Researcher: The target is a metal-sensing transcriptional repressor from Comamonadaceae: MSMVKDEAGKKALCDRLARVEGQLRGLQKLIQAEAESEKVAQQMTAARKALDKAFFALVATLIAEGQVDSDEVAALLLRFA

The starting antibody Fv, numbered sequentially along each chain, is: VH: QVQLVQSGAEVKKPGSSVKVSCKASGGTSSQPLISWVRQAPGQGLEWMGWILVVVDYANYAQKFQGRVIITADESSNTAYMELNSLKSEDTAVYYCAKMVVYRGYIGGKPVIRIDFIWGQGTMVTVSS VL: DIVLTQTPLSLPVSLGDQASISCRSSQSVVYSNGKSLLHWYLQKPGQSPKLLIYKVSNLASGVPDRFSGSGSGTDFTLKISRVEAEDLGVYFCSQEGVGMRYTFGAGTKLELK

This is the structural model for those sequences.
Amino acid sequence: MSMVKDEAGKKALCDRLARVEGQLRGLQKLIQAEAESEKVAQQMTAARKALDKAFFALVATLIAEGQVDSDEVAALLLRFA
Amino acid sequence: QVQLVQSGAEVKKPGSSVKVSCKASGGTSSQPLISWVRQAPGQGLEWMGWILVVVDYANYAQKFQGRVIITADESSNTAYMELNSLKSEDTAVYYCAKMVVYRGYIGGKPVIRIDFIWGQGTMVTVSS
Amino acid sequence: DIVLTQTPLSLPVSLGDQASISCRSSQSVVYSNGKSLLHWYLQKPGQSPKLLIYKVSNLASGVPDRFSGSGSGTDFTLKISRVEAEDLGVYFCSQEGVGMRYTFGAGTKLELK
Repeated sequence: MSMVKDEAGKKALCDRLARVEGQLRGLQKLIQAEAESEKVAQQMTAARKALDKAFFALVATLIAEGQVDSDEVAALLLRFA
Repeated sequence: QVQLVQSGAEVKKPGSSVKVSCKASGGTSSQPLISWVRQAPGQGLEWMGWILVVVDYANYAQKFQGRVIITADESSNTAYMELNSLKSEDTAVYYCAKMVVYRGYIGGKPVIRIDFIWGQGTMVTVSS
Repeated sequence: DIVLTQTPLSLPVSLGDQASISCRSSQSVVYSNGKSLLHWYLQKPGQSPKLLIYKVSNLASGVPDRFSGSGSGTDFTLKISRVEAEDLGVYFCSQEGVGMRYTFGAGTKLELK
């Protein structure tokens, strides 16, 4: 199985994940503060979309590094997207 | 069911630019990967590049690097190919194609199947 | 760059004939893990290309079993066991290289005598 090797690629991907981490921490605080359920749902949706983008960024990085071909991309999309 | 509809034919002068659109309709939502391929009159096919729409990541053929820009607008399910500094040899039909991925079976085991759905083509004529 | 050479460039046939089209690469197609990412497309008159065979020998959805593909290394073949009118058009081979970068053969026109 393929892995991200470039330090720039790793940093960019980890930066996206760090943003999602911050969003999740903020979401926990909203729940503890008894925020309105619509606001919690909106923020949860934003975090989920950000994580989806991180997944596609991983795919793009693997392609850019020559780690995957179209057959392998198709498999990733069917299994995890 | 998925259809790709491209913008109409264009006539351009050398040195100008063209931007061709490719809108997906009729299928389930996402367009993860859109390719652009051209075909000069009476000639074969030539890959120009593709874009991974969700993250706006494009990859280009060496021949077109620096002259082609492939973009997408996820909200409208539309991809674009812009070719700059046009020359007469850029006269061609320009196609977009979408990779479609689905499950198939061989001997009861699941396998990954790929198809490509192509747009109708956009004729770009470059003449003085 | 990998060059794909198709032969013949024109293949006149009668309906019912067997047809065979060759695609030769200038060097072994570069694949991770030993795959051959060589595909065949059919472009009918006035239409866009359509995937016919992917990964050497796998028929795309809806493609009749009179079509077959074979080959390895640098030599690949598409065969039609009995040509029908809807098979007429131009056949292209293509290959995918490292980083999902593509090239195409020049095409073989299958046409009536």

Modeller: All structures and outcomes here are computed predictions, not measurements.

Researcher: What does light-chain E96P+V98A do to affinity?

Modeller: Reduces it, by prediction. In CDR-L3, E96 hydrogen-bonds to target S70, including its backbone. Proline keeps the contact but not the bonds, a plausible cost, while A98 loses a faint touch on target G66. The starting design remains the incumbent.

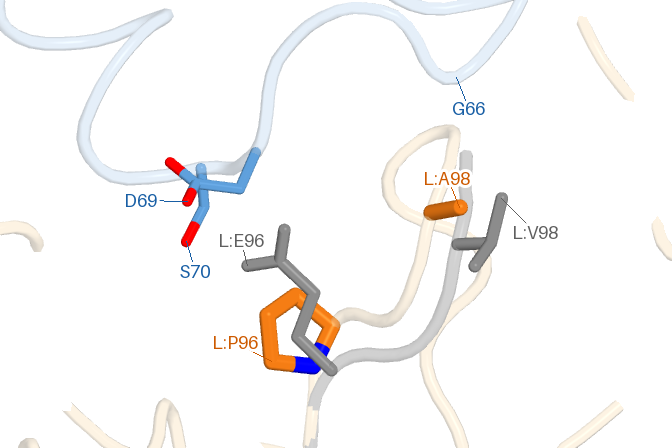
Light-chain E96P+V98A near target G66, D69 and S70, with old side chains gray, new ones orange and target residues blue. Each close-up shows one of several predicted models, with close polar atoms joined by dashes; the text counts only contacts that most of the models share.

Researcher: Is binding better after heavy-chain M99F+R103Y, or not?

Modeller: Better, as modelled, and both mutations carry forward. In CDR-H3, M99 only grazes target V73 and L77, whereas phenylalanine sits against S70, V73 and A74. Y103, like the arginine, meets target L78. Aromatic rings probably suit this largely nonpolar stretch, though the credit is shared.

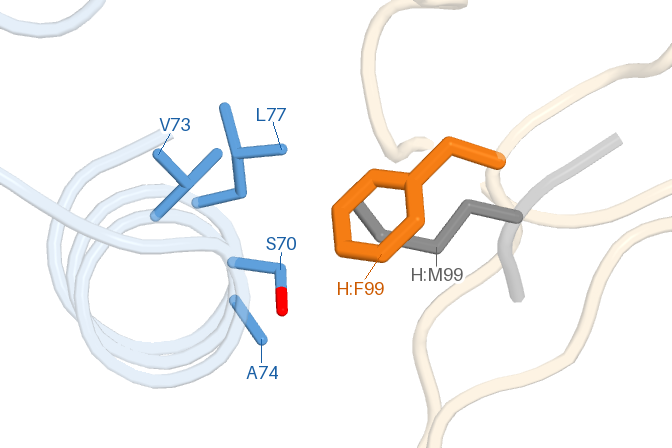
Heavy-chain M99F beside target S70, V73, A74 and L77.

Researcher: What's the verdict on heavy-chain V101P with light-chain V98K?

Modeller: Favourable: predicted binding improves, making this the incumbent. Proline keeps valine's contacts with target A74, L77 and L78, and heavy-chain I112 gains A74. Light-chain K98 loosens the contact with target G66. Proline may stiffen CDR-H3, but the contacts alone hardly explain the gain.

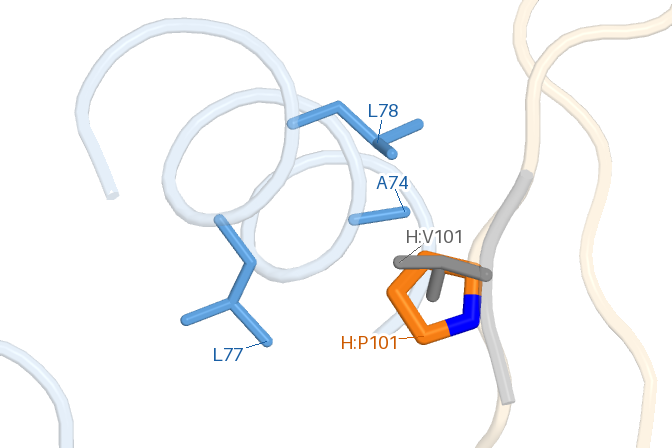
Heavy-chain V101P beside target A74, L77 and L78.

Researcher: If the incumbent acquires heavy-chain N59S+P101R+Y102F, which direction would binding move?

Modeller: Sharply downward, the prediction says. R101 gains a salt bridge to target D71 but abandons L77 and L78, probably a poor exchange for nonpolar packing. S59 loses a slight contact with target A64, and position 102 stays marginal.

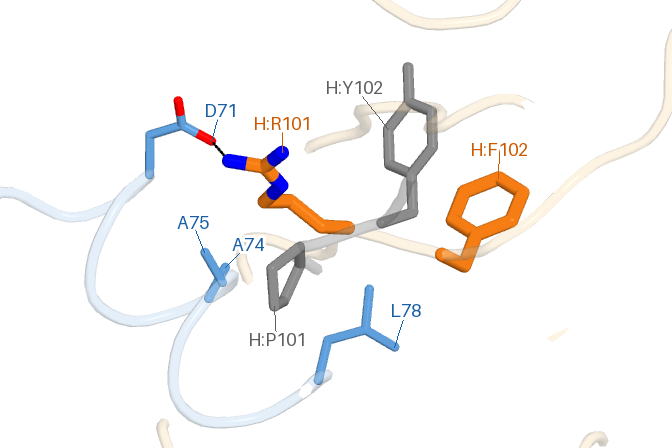
Heavy-chain P101R+Y102F near target D71, A74, A75 and L78.

Researcher: Suppose heavy-chain W50F+P101S were introduced. What would happen?

Modeller: Binding is expected to weaken greatly. W50 in CDR-H2 spans target A60, I63 and A64, while the smaller phenylalanine just brushes I63. Small, polar S101 lets go of target L77. Either loss of nonpolar coverage could be responsible.

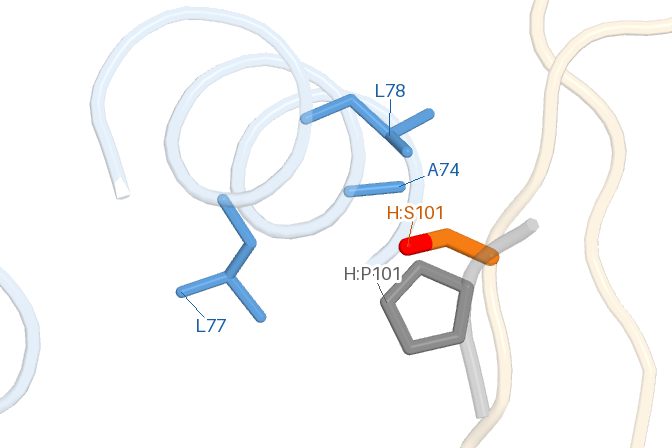
Heavy-chain P101S beside target A74, L77 and L78.

Researcher: What does heavy-chain Y57E+Y103R do to affinity?

Modeller: Lowers it, in the prediction. E57 in CDR-H2 keeps target A60 but loses A64. R103 still meets target L78, though heavy-chain I112 no longer does. Both mutations put charge against nonpolar surface, which may be the cost.

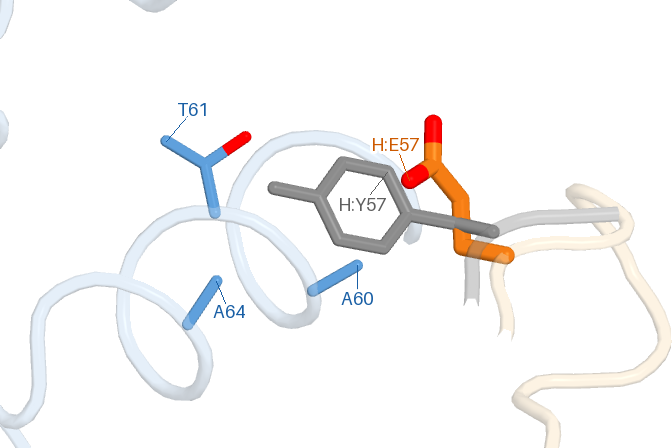
Heavy-chain Y57E near target A60, T61 and A64.

Researcher: Is binding better after heavy-chain Y57R+Y102I?

Modeller: No, it's predicted to be worse. R57 adds a hydrogen bond to target T61 but also loses A64, and I102 drops a faint contact with target L78. Neither charge seems welcome at 57, though neither appears in isolation.

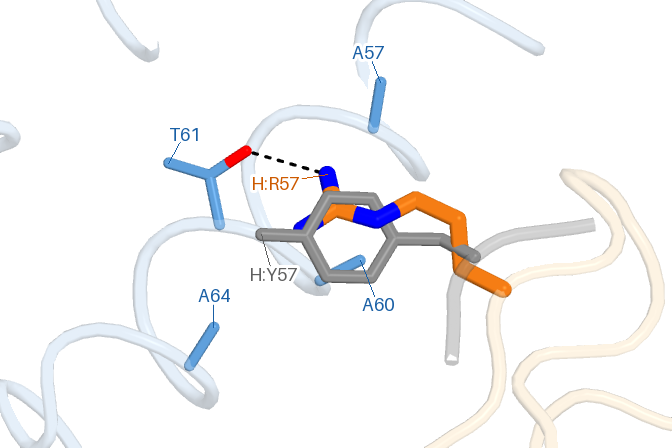
Heavy-chain Y57R near target A57, A60, T61 and A64.

Researcher: What's the verdict on heavy-chain Q31S with light-chain S36E?

Modeller: Unfavourable, with weaker computed binding. Q31 in CDR-H1 rests against target F56, which the shorter serine no longer reaches, although heavy-chain P32 picks it up. Light-chain position 36 makes no lasting contact either way. Scattered shifts elsewhere leave the cause uncertain.

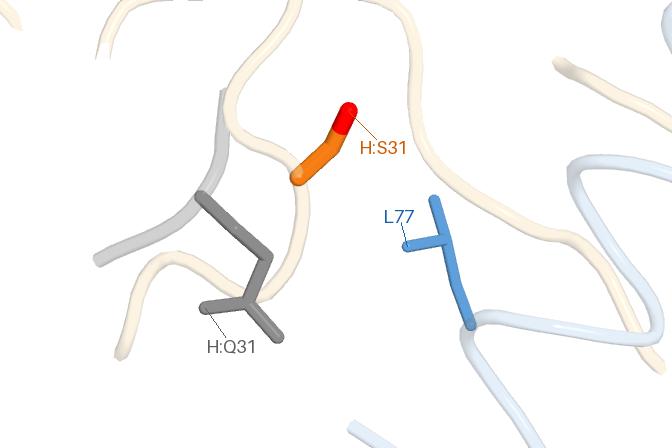
Heavy-chain Q31S, with target L77 drawn.

Researcher: With heavy-chain V55M+Y102T+Y103F, which way would binding move?

Modeller: Far downward, as modelled. M55 in CDR-H2 retains valine's contacts with target K53, F56 and A57, and positions 102 and 103 meet target L78 much as before. Heavy-chain F99 loses target V73, but the contacts don't account for so large a drop.

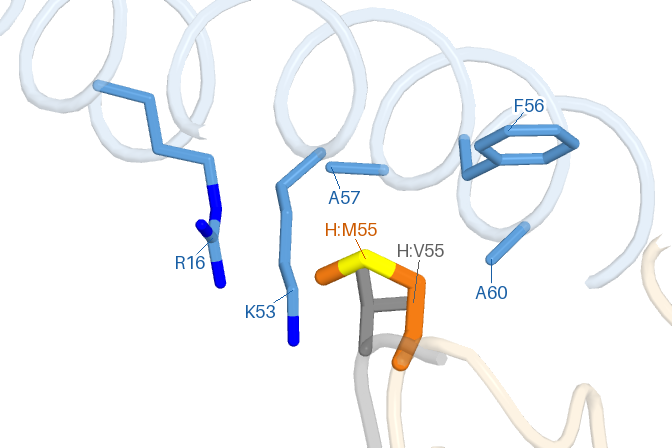
Heavy-chain V55M near target R16, K53, F56, A57 and A60.

Researcher: Suppose heavy-chain V55W+Y57H were introduced?

Modeller: Predicted binding would weaken severely. W55 reaches target R16 and A60 but gives up K53, while H57 loses its hold on the target altogether. The bulky tryptophan may be crowding its neighbour off A60.

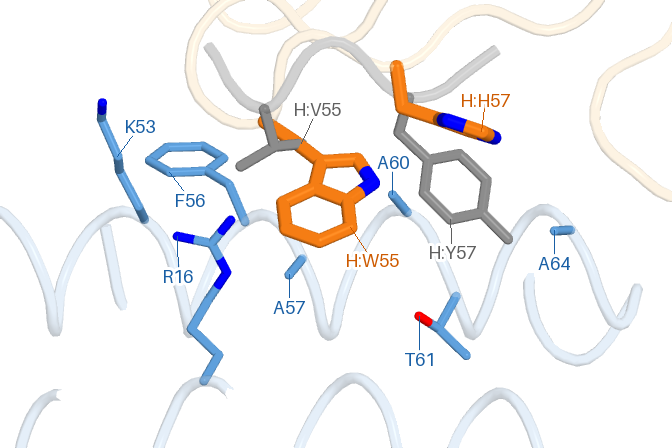
Heavy-chain V55W+Y57H near target R16, K53, F56, A57, A60 and A64.

Researcher: What does heavy-chain V55T with light-chain G99S do to affinity?

Modeller: Reduces it, by prediction. Threonine is valine's shape but polar, and keeps only target A57, losing K53 and F56. Light-chain S99 gains hydrogen bonds to the target backbone at I63 and A64, apparently without compensating. Position 55 seems to want something both compact and nonpolar.

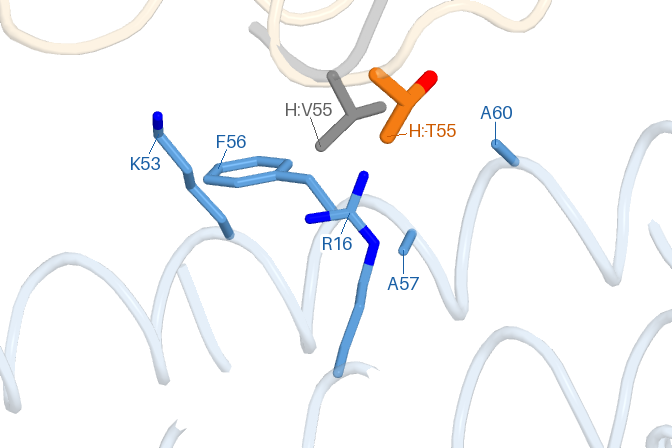
Heavy-chain V55T near target K53, F56 and A57.

Researcher: Is binding better after heavy-chain L52M+Y57I+G107N, or not?

Modeller: Better, the prediction says, and this variant becomes the incumbent. Flexible M52 adds target V59 to leucine's F56 and A60. I57 trades target A64 for A57 and keeps A60, so nonpolar character may matter more there than reaching A64. Position 107 stays out of contact. No mutation can be credited alone.

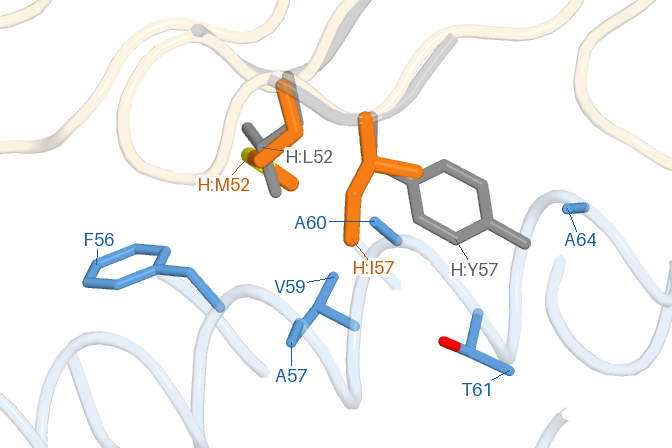
Heavy-chain L52M+Y57I near target F56, A57, V59, A60 and A64.

Researcher: What's the verdict on light-chain Y31D+N33K?

Modeller: Neutral. Predicted binding is about the same, so the incumbent stays. In CDR-L1, N33 grazes target D69, whereas lysine forms a salt bridge with E72 and hydrogen-bonds to Q67's backbone. D31 replaces a noncontacting tyrosine and brings negative charge near target D69, so the effects might cancel.

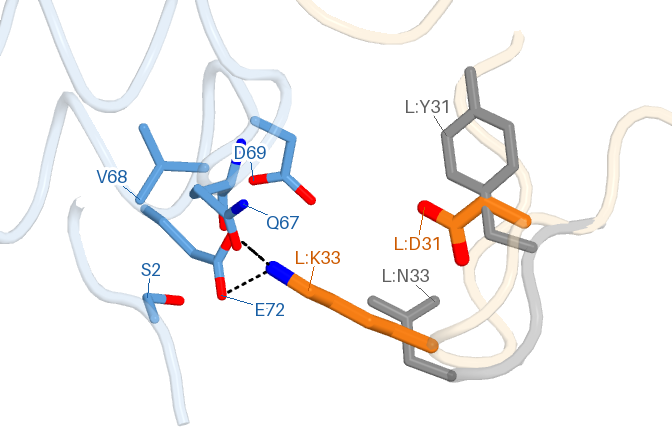
Light-chain Y31D+N33K near target Q67, D69 and E72.

Researcher: If the incumbent acquires heavy-chain L33R+F99P, where would binding go?

Modeller: Steeply downward, in the prediction. P99 gives up all of phenylalanine's contacts with target S70, V73, A74 and L77, probably the main damage. R33 in CDR-H1 only skims target I63, as leucine does, but heavy-chain W50 loses target A60 and A64.

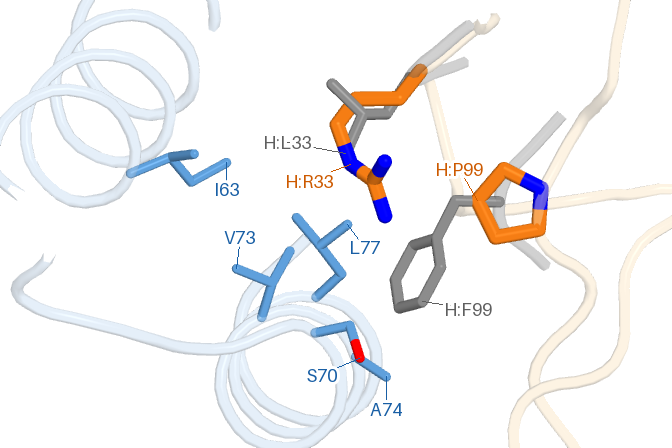
Heavy-chain L33R+F99P near target I63, S70, V73, A74 and L77.

Researcher: Suppose heavy-chain R113K and light-chain N33K were introduced?

Modeller: Little change is expected, and neither is kept. Heavy-chain position 113 stays off the target, and light-chain K33 again bridges to target E72. Even without light-chain D31 there's no gain, suggesting this salt bridge is worth little, perhaps because water competes for it.

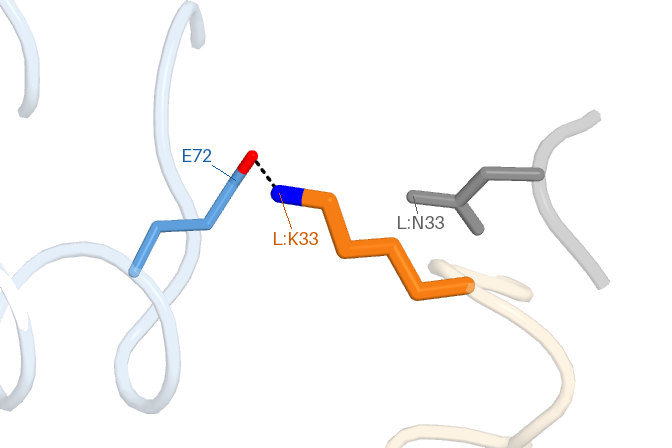
Light-chain N33K beside target E72.

Researcher: What does heavy-chain L33N+F99Y do to affinity?

Modeller: Cuts it heavily, as computed. Y99 hydrogen-bonds to the target backbone at S70 and A74 but loses L77, and N33 loses leucine's slight touch on target I63. The hydroxyl may fit poorly here. However, both variants that replace F99 also replace L33, which could be supporting the loops.

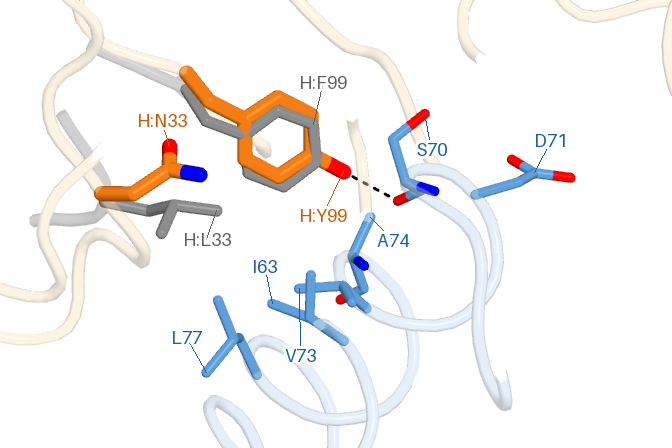
Heavy-chain L33N+F99Y near target I63, S70, V73, A74 and L77.

Researcher: Is binding better after heavy-chain S30L+Q31G+M52L?

Modeller: No, it's modelled as worse. G31 and L52 both lose target F56, and L30 makes no more contact than serine. Uncovering that aromatic ring is a plausible cause, though heavy-chain W50 also loses contacts and framework E74 loses its salt bridge to target K53.

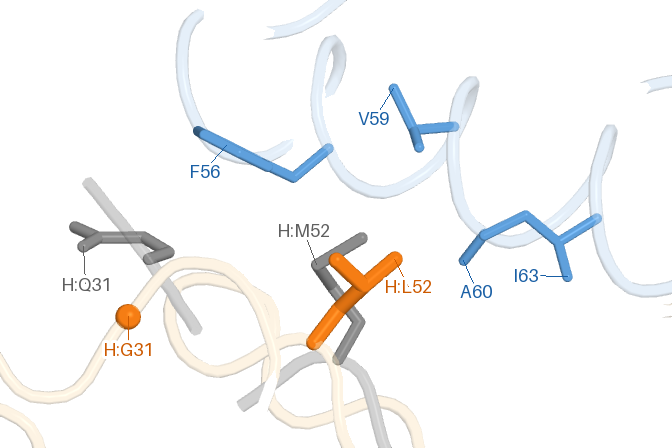
Heavy-chain Q31G+M52L near target F56, V59, A60 and I63.

Researcher: Which design is best overall?

Modeller: The incumbent, with heavy-chain L52M+Y57I+M99F+V101P+R103Y+G107N and light-chain V98K. Its interface is confidently modelled, and its predicted binding is far better than the start's: VH: QVQLVQSGAEVKKPGSSVKVSCKASGGTSSQPLISWVRQAPGQGLEWMGWIMVVVDIANYAQKFQGRVIITADESSNTAYMELNSLKSEDTAVYYCAKFVPYYGYINGKPVIRIDFIWGQGTMVTVSS VL: DIVLTQTPLSLPVSLGDQASISCRSSQSVVYSNGKSLLHWYLQKPGQSPKLLIYKVSNLASGVPDRFSGSGSGTDFTLKISRVEAEDLGVYFCSQEGKGMRYTFGAGTKLELK

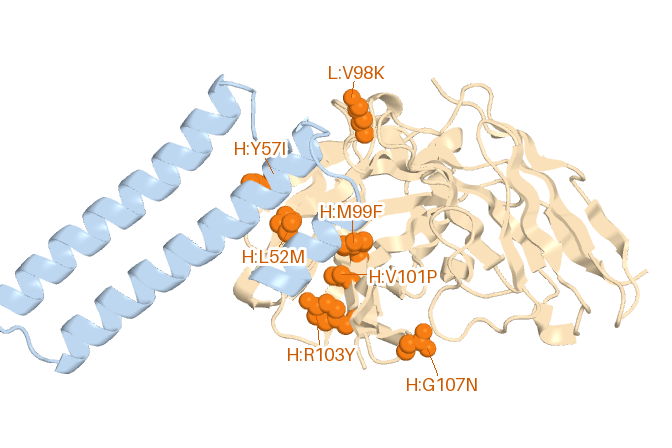
The final complex, target pale blue and binder pale orange, with side chains that differ from the start as orange spheres.

Researcher: What does this target want from a binder?

Modeller: The predictions favour close nonpolar packing on two helical stretches, although every variant combines mutations, so individual preferences are inferred. Across target F56 to A64, they favour heavy-chain W50's large ring, flexible M52, compact V54 and V55, and nonpolar I57, with Q31 also covering F56. Across target V73 to L78, they favour heavy-chain F99, P101, Y103 and I112.

Polar partners belong alongside these patches: light-chain K35 and K55 at target D69 and D71, light-chain E96 at target S70, and heavy-chain E74 at target K53.

The predictions argue against charge at heavy-chain 57 or 101, bulk or polarity at 55, shrinking 31 or 50, and replacing L33 and F99 together. Above all, they discourage giving up nonpolar contact for a new hydrogen bond or salt bridge.